Student: Here are the starting sequences.

Target, an IrrE N-terminal-like domain-containing protein: MTVNICGIPHKVIECEDNFNIDTHFGMIDYAKCEIKINKDLTEQGKKETICHEMVHGILVHLGYEEYSQNEQFVQALGNAIYQGFEIKEN

Antibody Fv: VH: EVQLVESGGGLVQPGGSLRLSCAASGFTLSDYRIHWVRQAPGKGLEWVAYIKPSKGETDYADSVKGRFTISADTSKNTAYLQMNSLRAEDTAVYYCARYTLTYEDGRRVLSAYWGQGTLVTVSS VL: DIQMTQSPSSLSASVGDRVTITCRASQDIYYMLAWYQQKPGKAPKLLIYSANILQSGVPSRFSGSGSGTDFTLTISSLQPEDFATYYCQQLFTPSLTFGQGTKVEIK

The predicted pose of the binder on its target:
């Protein structure tokens, strides 16, 4: 699965726990253009997590890194997008 | 209800051994990382070790590597901390803890569950 | 392991004061930081996770900020029940290291 963030394709990679799964669901890797997500999430949790990481990616690529570093804001915006939009896949 | 109960603390001489237990209820212990965290009297919190039993993963703080061994018995839903070659600086209250991130009402919620602690005193 | 350094190690304050505690990580941990409150004889209580998300039931006078390596816990108007020791904890790796703590005492 691939999603575009500001015109740049990012691979969505379902991982077994390469990061602390107990405390976060996913992570964007800007250098590799990858979104890693926990493979054990429900399908709804995976979709919300992809939206969450896409918000991080969008903000960084647009030059709003300060907002991308505000997890309360990213969580709220990512969830609103998840509830109101569908992820465009490539 | 998620609960963690530590036991097995006590007085032990330097160089001695002790095994702590962390009995879990309300969840399947093997599915989560179970942590041991200690606190020496009047001092701060120190992470000690974790185990994720379903993956066979363990790791240890440098201060205890080679002396402590974390394990789990899934049939008893219990984690263990085997402490060998004990030193005075290992004197502490030992807690076990579990973390989980869940999705509730459109929000991510982190839950941190801690036991009540068990005291280990290493003294002549 | 990731080292977490808190400042100050202790402080004295009066009810109503604004209190600020800082925490520095030895490497980038993004936003993956928690703050705890601990009172004598009790297990630590989680206040804030992911740097600035307030745990349910925690009063709004507590807030967190920061990302990367530098983080701050703020108590906007200190209350009598807030005299305690506060710890940061990195959540980036499973080796969940803590800061050394900051004791907040009544002046």
């Amino acid at each position: 699965m691939t999603v575009n963030i500001c015109g740049i394709p990012h691979k969505v990679i379902e991982c077994e726990d390469n990061f602390n799964i107990d405390t976060h669901f996913g992570m964007i890797d800007y250098a590799k253009c990858e979104i890693k997500i926990n493979k054990d999430l429900t399908e709804q949790g995976k979709k919300e997590t992809i939206c969450h990481e896409m918000v991080h990616g969008i903000l960084v690529h647009l030059g709003y890194e300060e907002y991308s570093q505000n997890e309360q804001f990213v969580q709220a915006l990512g969830n609103a997008i998840y509830q109101g939009f569908e992820i465009k896949e490539n | 209800e998620v609960q963690l109960v530590e036991s097995g603390g006590g007085l032990v001489q330097p160089g001695g051994s002790l095994r702590l237990s962390c009995a879990a209820s309300g969840f399947t212990l093997s599915d989560y990382r179970i942590h041991w965290v200690r606190q020496a009297p009047g001092k701060g919190l120190e992470w000690v070790a974790y185990i994720k039993p379903s993956k066979g993963e363990t790791d240890y703080a440098d201060s205890v590597k080679g002396r402590f061994t974390i394990s789990a018995d899934t049939s008893k839903n219990t984690a263990y901390l085997q402490m060998n070659s004990l030193r005075a600086e290992d004197t502490a209250v030992y807690y076990c803890a579990r973390y989980t991130l869940t999705y509730e009402d459109g929000r991510r919620v982190l839950s941190a569950y801690w036991g009540q602690g068990t005291l280990v005193t290493v003294s002549s | 392991d990731i080292q977490m350094t808190q400042s100050p190690s202790s402080l004295s304050a009066s009810v109503g004061d604004r209190v600020t505690i800082t925490c520095r990580a030895s490497q980038d941990i993004y936003y993956m930081l928690a703050w705890y409150q601990q009172k004598p004889g009790k297990a630590p209580k989680l206040l804030i996770y992911s740097a600035n998300i307030l745990q349910s039931g925690v009063p709004s006078r507590f807030s967190g900020s920061g990302s990367g390596t530098d983080f701050t816990l703020t108590i906007s108007s200190l209350q009598p029940e807030d005299f305690a020791t506060y710890y940061c904890q990195q959540l980036f790796t499973p080796s969940l290291t803590f800061g050394q703590g900051t004791k907040v005492e009544i002046k």

How does the Fv sit?

Tutor: Numbering runs sequentially along each chain. The target's loop from Asp22 to Phe25 lies against VH Arg33, Leu101 and Leu110 and VL Met32 and Leu91. VH Tyr103 and Arg108 reach the target's helices around Glu48, while VL CDR-L2 covers its Asn70 to Gln72. All structures and outcomes here are computed, with no experiment behind them.

Student: VH Leu110 packs on target Thr23, VL Tyr31 on His56 and Glu71, and VL Ser50 on Glu71. Is VH L110I + VL Y31A + VL S50N predicted to bind better?

Tutor: No, far worse, with no reliable pose. Lost ring packing or crowding at position 50 could contribute, but the mutations can't be separated.

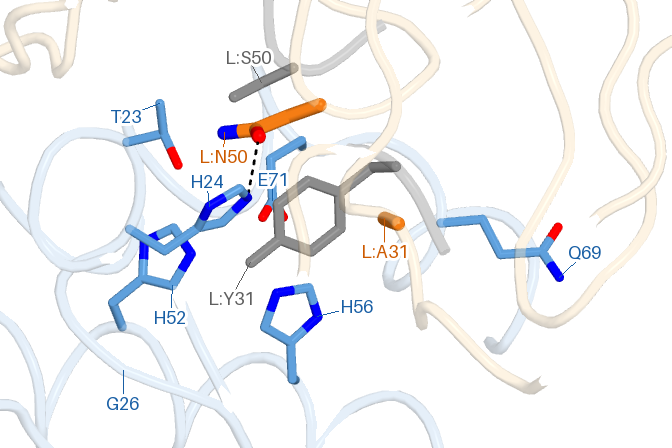
VL Y31A + S50N near target His56 and Glu71, with old side chains gray, new ones orange and target residues blue. Throughout, dashed lines are the polar contacts of just the one model drawn; the text follows the consensus of the predictions, so the two can differ.

Student: VH Lys55 forms a salt bridge with target Glu16. Would VH K55D + VL S50L, again changing the serine against Glu71, be stronger or weaker?

Tutor: Much weaker, it seems; the model can't place it confidently. Aspartate may repel Glu16, and leucine may be too bulky beside Glu71.

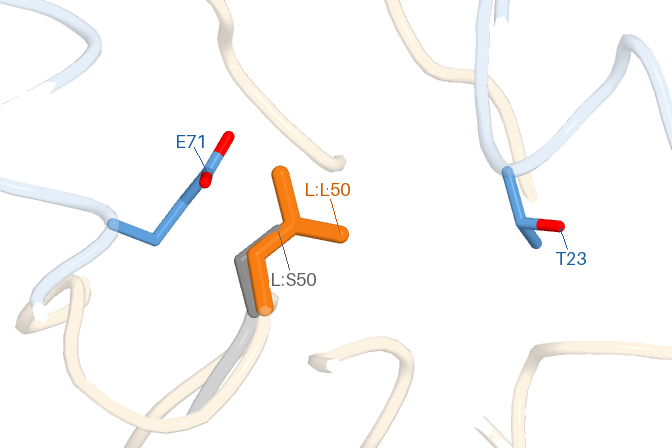
VL S50L near target Thr23 and Glu71.

Student: VH Arg33 pairs with target Asp22, which VH Thr100 grazes, and VL Asn52 hydrogen-bonds to Asn70 and the Gln72 backbone. Does VH R33Q + VH T100W + VL N52T gain or lose affinity?

Tutor: It is predicted to lose a great deal, and its pose is uncertain. Glutamine can't form that salt bridge, and tryptophan may crowd the loop.

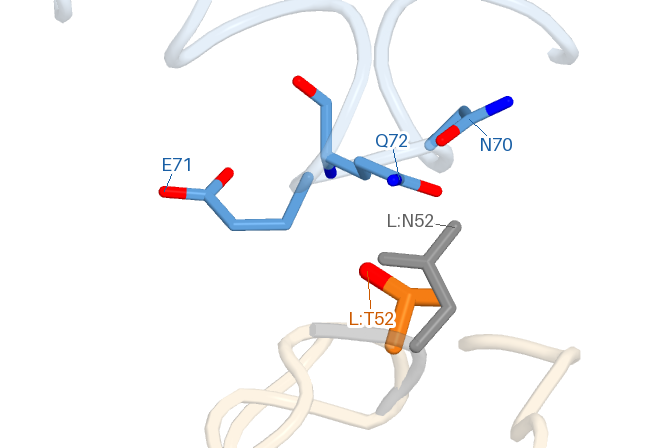
VL N52T overlaid on the earlier pose, with target Asn70, Glu71 and Gln72.

Student: VH Lys52 brushes target Ile21. VH Arg108 bridges to Glu48 and lies against Phe25, His52 and Gln75. Is VH K52R + VH R108P worth it?

Tutor: Probably not; binding is predicted to fall. Arg52 gains a salt bridge to Glu16, but Pro108 keeps only Phe25 and Gln75. Losing Glu48 and His52 plausibly outweighs the gain.

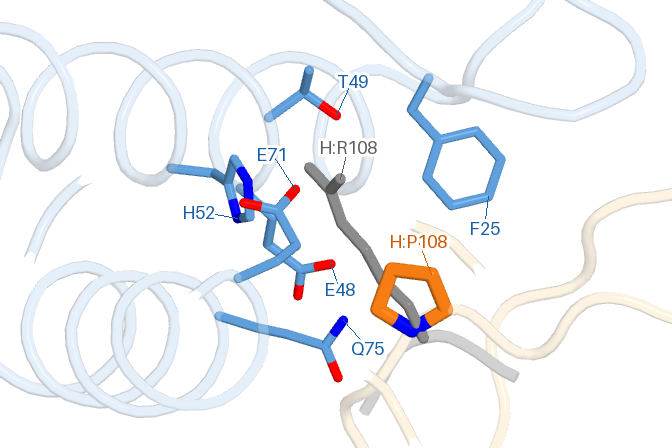
VH R108P with target Phe25, Glu48, His52 and Gln75.

Student: VH Leu101 packs along target Thr23 to Phe25 and shares a backbone hydrogen bond with Asp22; VL Thr93 skims Asn20. Is VH L101P + VH R108G + VL T93D, also replacing the Glu48 partner, predicted better?

Tutor: No, probably worse. Pro101 still packs but has no amide hydrogen, and VH Thr100 takes over the Asp22 bond. Gly108 loses the salt bridge, a possible cause, and VH Tyr103 trades target Asn79 for Gly45. Asp93 stays peripheral.

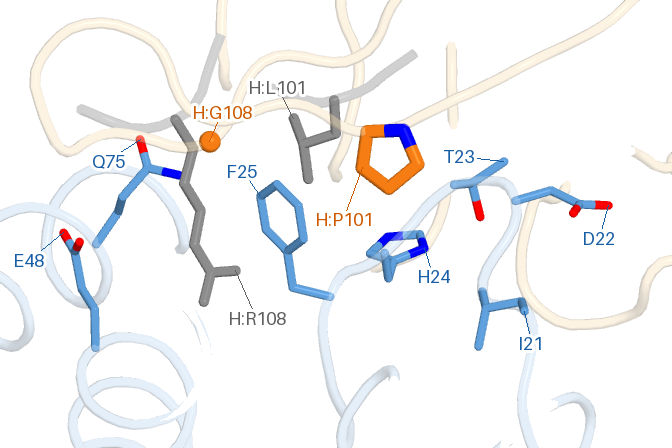
VH L101P + R108G with target Asp22 to Phe25, Glu48 and Gln75.

Student: Would VH R33K + VL Y31K be stronger or weaker, replacing the arginine on target Asp22 and the tyrosine on His56 and Glu71?

Tutor: Far weaker, it seems, without a dependable pose. Positive charge near these acids apparently isn't enough; lysine may lack the right shape at either site.

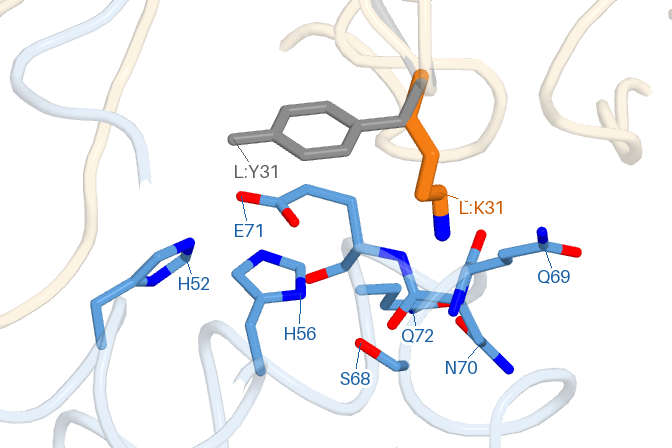
VL Y31K overlaid on the earlier pose, with target His56 and Glu71.

Student: VL Ile53 rests on target Glu71 and Gln72, and VL Leu91 packs and hydrogen-bonds at Thr23. Changing those and the same tyrosine, does VL Y31N + I53L + L91E gain or lose affinity?

Tutor: It gains in the prediction and becomes the working design. Asn31 hydrogen-bonds to Glu71, Leu53 keeps the packing, and Glu91 adds His24 packing and a backbone bond to Asn20. VH Arg108 also gains a hydrogen bond to His52, though some contacts elsewhere fade. Better polar pairing may explain it, but no mutation earns the credit alone.

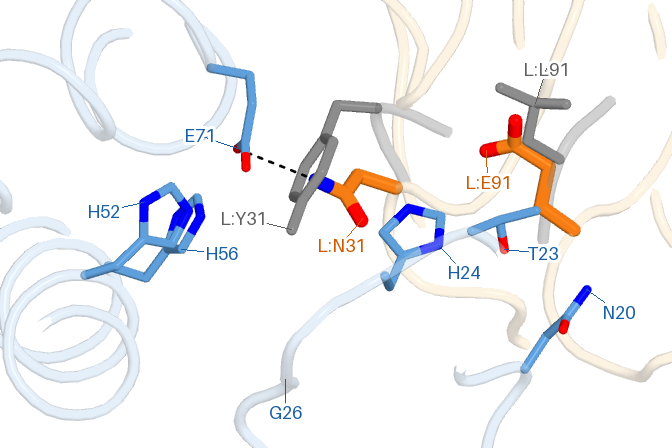
VL Y31N + L91E with target Asn20, Thr23, His24 and Glu71.

Student: VH Thr100 hardly meets target Asp22, while VH Arg108 holds Glu48, His52, Phe25 and Gln75. Is VH T100G + VH R108T worth it?

Tutor: Probably not; predicted binding falls steeply and no clear pose emerges. Threonine lacks arginine's reach and charge, and glycine may loosen CDR-H3.

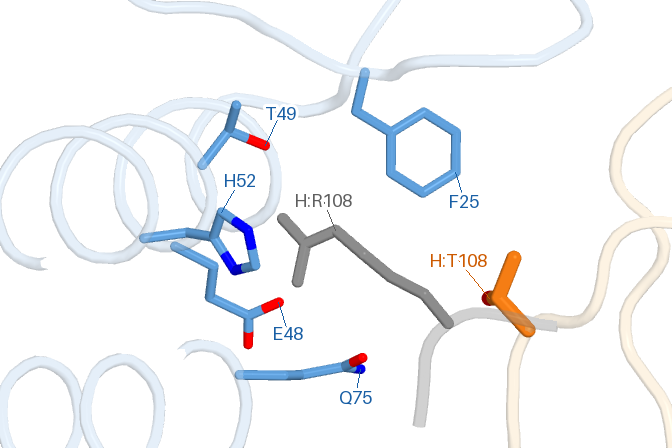
VH R108T with target Phe25, Glu48 and His52.

Student: VL Met32 now lies against target Phe19, His24 and Met27. Is VL M32T predicted to bind better?

Tutor: No, far worse, with no trustworthy pose. This mutation stands alone, and a short, polar branch probably can't fill the largely hydrophobic patch that methionine reaches.

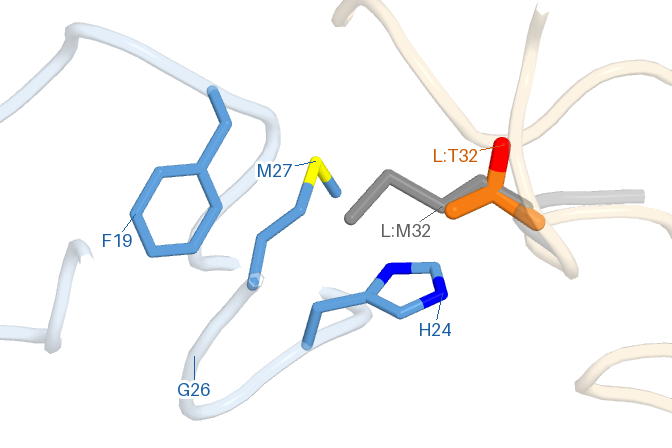
VL M32T with target Phe19, His24 and Met27.

Student: Would VH L101F, at the leucine lining target Asp22 to Phe25, be stronger or weaker?

Tutor: Much weaker, it seems, and the placement is unreliable. Phenylalanine is hydrophobic too, so its larger, rigid ring probably doesn't fit.

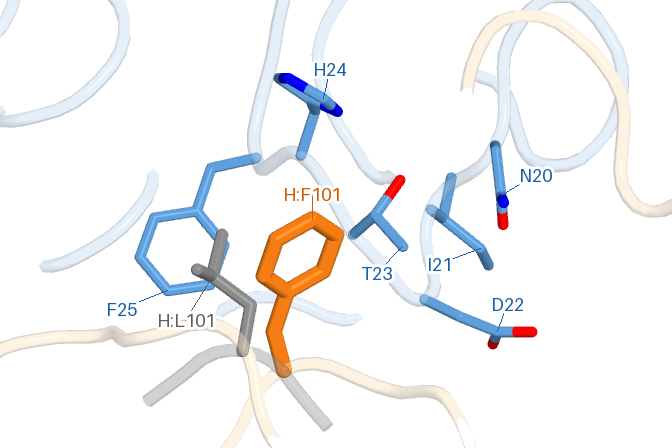
VH L101F overlaid on the earlier pose, with target Asp22 to Phe25.

Student: VH Glu57 sits near target Glu16 and Asp17. VL Asn52 now touches Asn70 and bonds to the Glu71 backbone. Does VH E57S + VL N52S gain or lose affinity?

Tutor: It gains predicted affinity, and both mutations join the working design. Ser57 makes no lasting contact, Ser52 bonds to the Gln69 and Glu71 backbone, and VL Ser50 regains its packing on Glu71. Less repulsion, a closer fit, or both may be responsible.

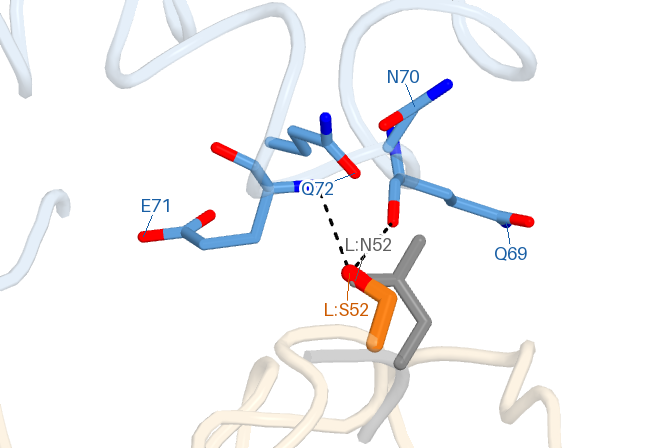
VL N52S with target Gln69 to Gln72.

Student: VL Tyr30 packs on target Met27, and VL Ser50 now hydrogen-bonds to His24 beside Glu71. Is VL Y30I + VL S50K worth it?

Tutor: Probably not; a large drop is predicted, with no settled pose. Asparagine, leucine and lysine at position 50 all appear in poor mutants, suggesting tight space, though each has company.

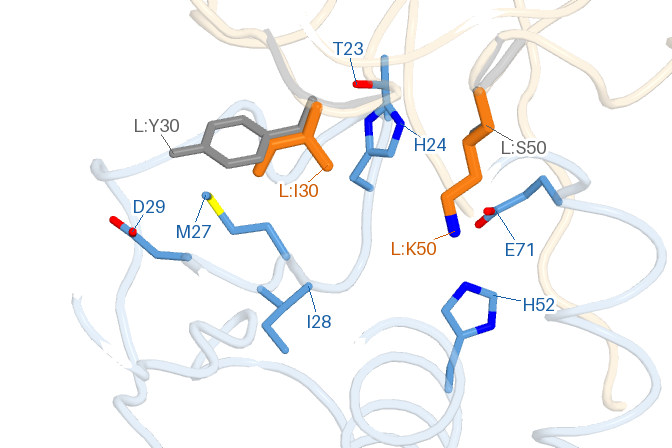
VL Y30I + S50K overlaid on the earlier pose, with target His24, Met27 and Glu71.

Student: VH Tyr103 packs on target Phe25 and Glu48 and bonds to Asn79, VH Arg108 bridges to Glu48, and VL Leu53 covers Glu71 and Gln72. Is VH Y103F + VH R108I + VL L53Y predicted better?

Tutor: No, far worse, and no pose is convincing. Removing the hydroxyl and the positive charge probably leaves polar target groups unpartnered; Tyr53 may also crowd its site.

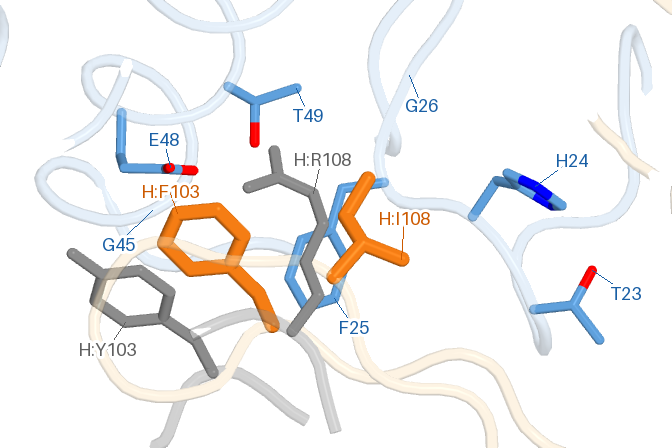
VH Y103F + R108I overlaid on the earlier pose, with target Phe25 and Glu48.

Student: VH Gly106 skirts target Gln75 and Asn79. Would VH G106D + VH R108S, again changing Glu48's partner, be stronger or weaker?

Tutor: Far weaker, it seems, with the pose unresolved. Serine can't supply the salt bridge, and aspartate adds negative charge toward an acidic target surface, so either may hurt.

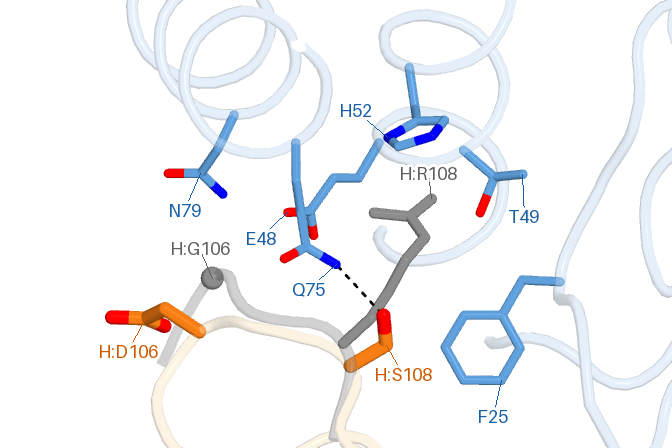
VH G106D + R108S with target Glu48, Gln75 and Asn79.

Student: VL Leu96 only grazes target Asn20. Does VL L96T gain or lose affinity?

Tutor: It gains in the model and is kept. Thr96 touches Asn20 just as lightly, so the contacts don't explain why.

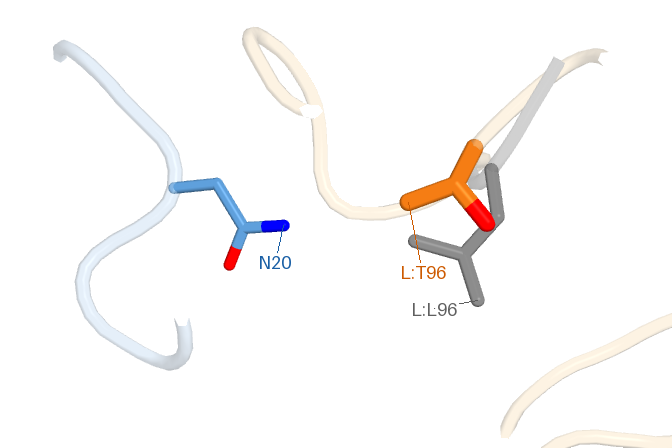
VL L96T beside target Asn20.

Student: Which design is best overall?

Tutor: The one carrying VH E57S and VL Y31N + N52S + I53L + L91E + L96T. It is predicted to bind far better than the start, with a confident interface.

Its sequence: VH: EVQLVESGGGLVQPGGSLRLSCAASGFTLSDYRIHWVRQAPGKGLEWVAYIKPSKGSTDYADSVKGRFTISADTSKNTAYLQMNSLRAEDTAVYYCARYTLTYEDGRRVLSAYWGQGTLVTVSS VL: DIQMTQSPSSLSASVGDRVTITCRASQDIYNMLAWYQQKPGKAPKLLIYSASLLQSGVPSRFSGSGSGTDFTLTISSLQPEDFATYYCQQEFTPSTTFGQGTKVEIK

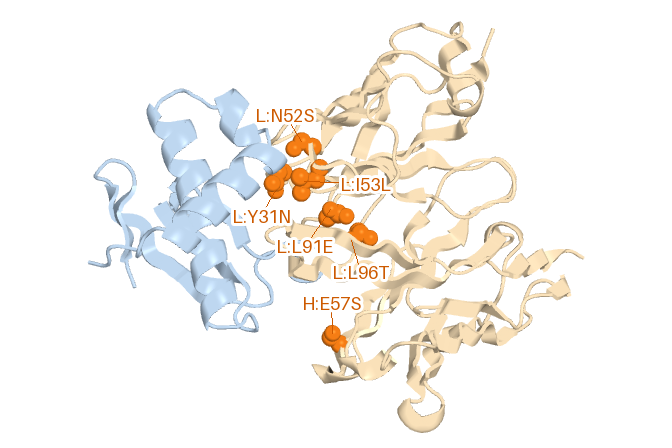
The final complex, target pale blue and binder pale orange, with changed side chains as orange spheres.

Student: So what does this target want?

Tutor: The predictions favor closely fitted hydrophobic side chains: VH Leu101 along target Thr23 to Phe25, and VL Met32 against Phe19, His24 and Met27. These have the clearest evidence, since a ring at the first or threonine at the second is alone enough to lower predicted binding sharply.

They also favor VH Arg33 facing target Asp22, VH Arg108 facing Glu48, VH Lys55 near Glu16 and VH Tyr103 reaching Asn79. Around target Glu71, compact polar residues suit VL 31, 50 and 52, with leucine at 53. Glutamate fits VL 91, and threonine VL 96. On evidence from combined mutations, avoid replacing those arginines, enlarging VL Ser50, or putting acids near target Glu16 and Asp17.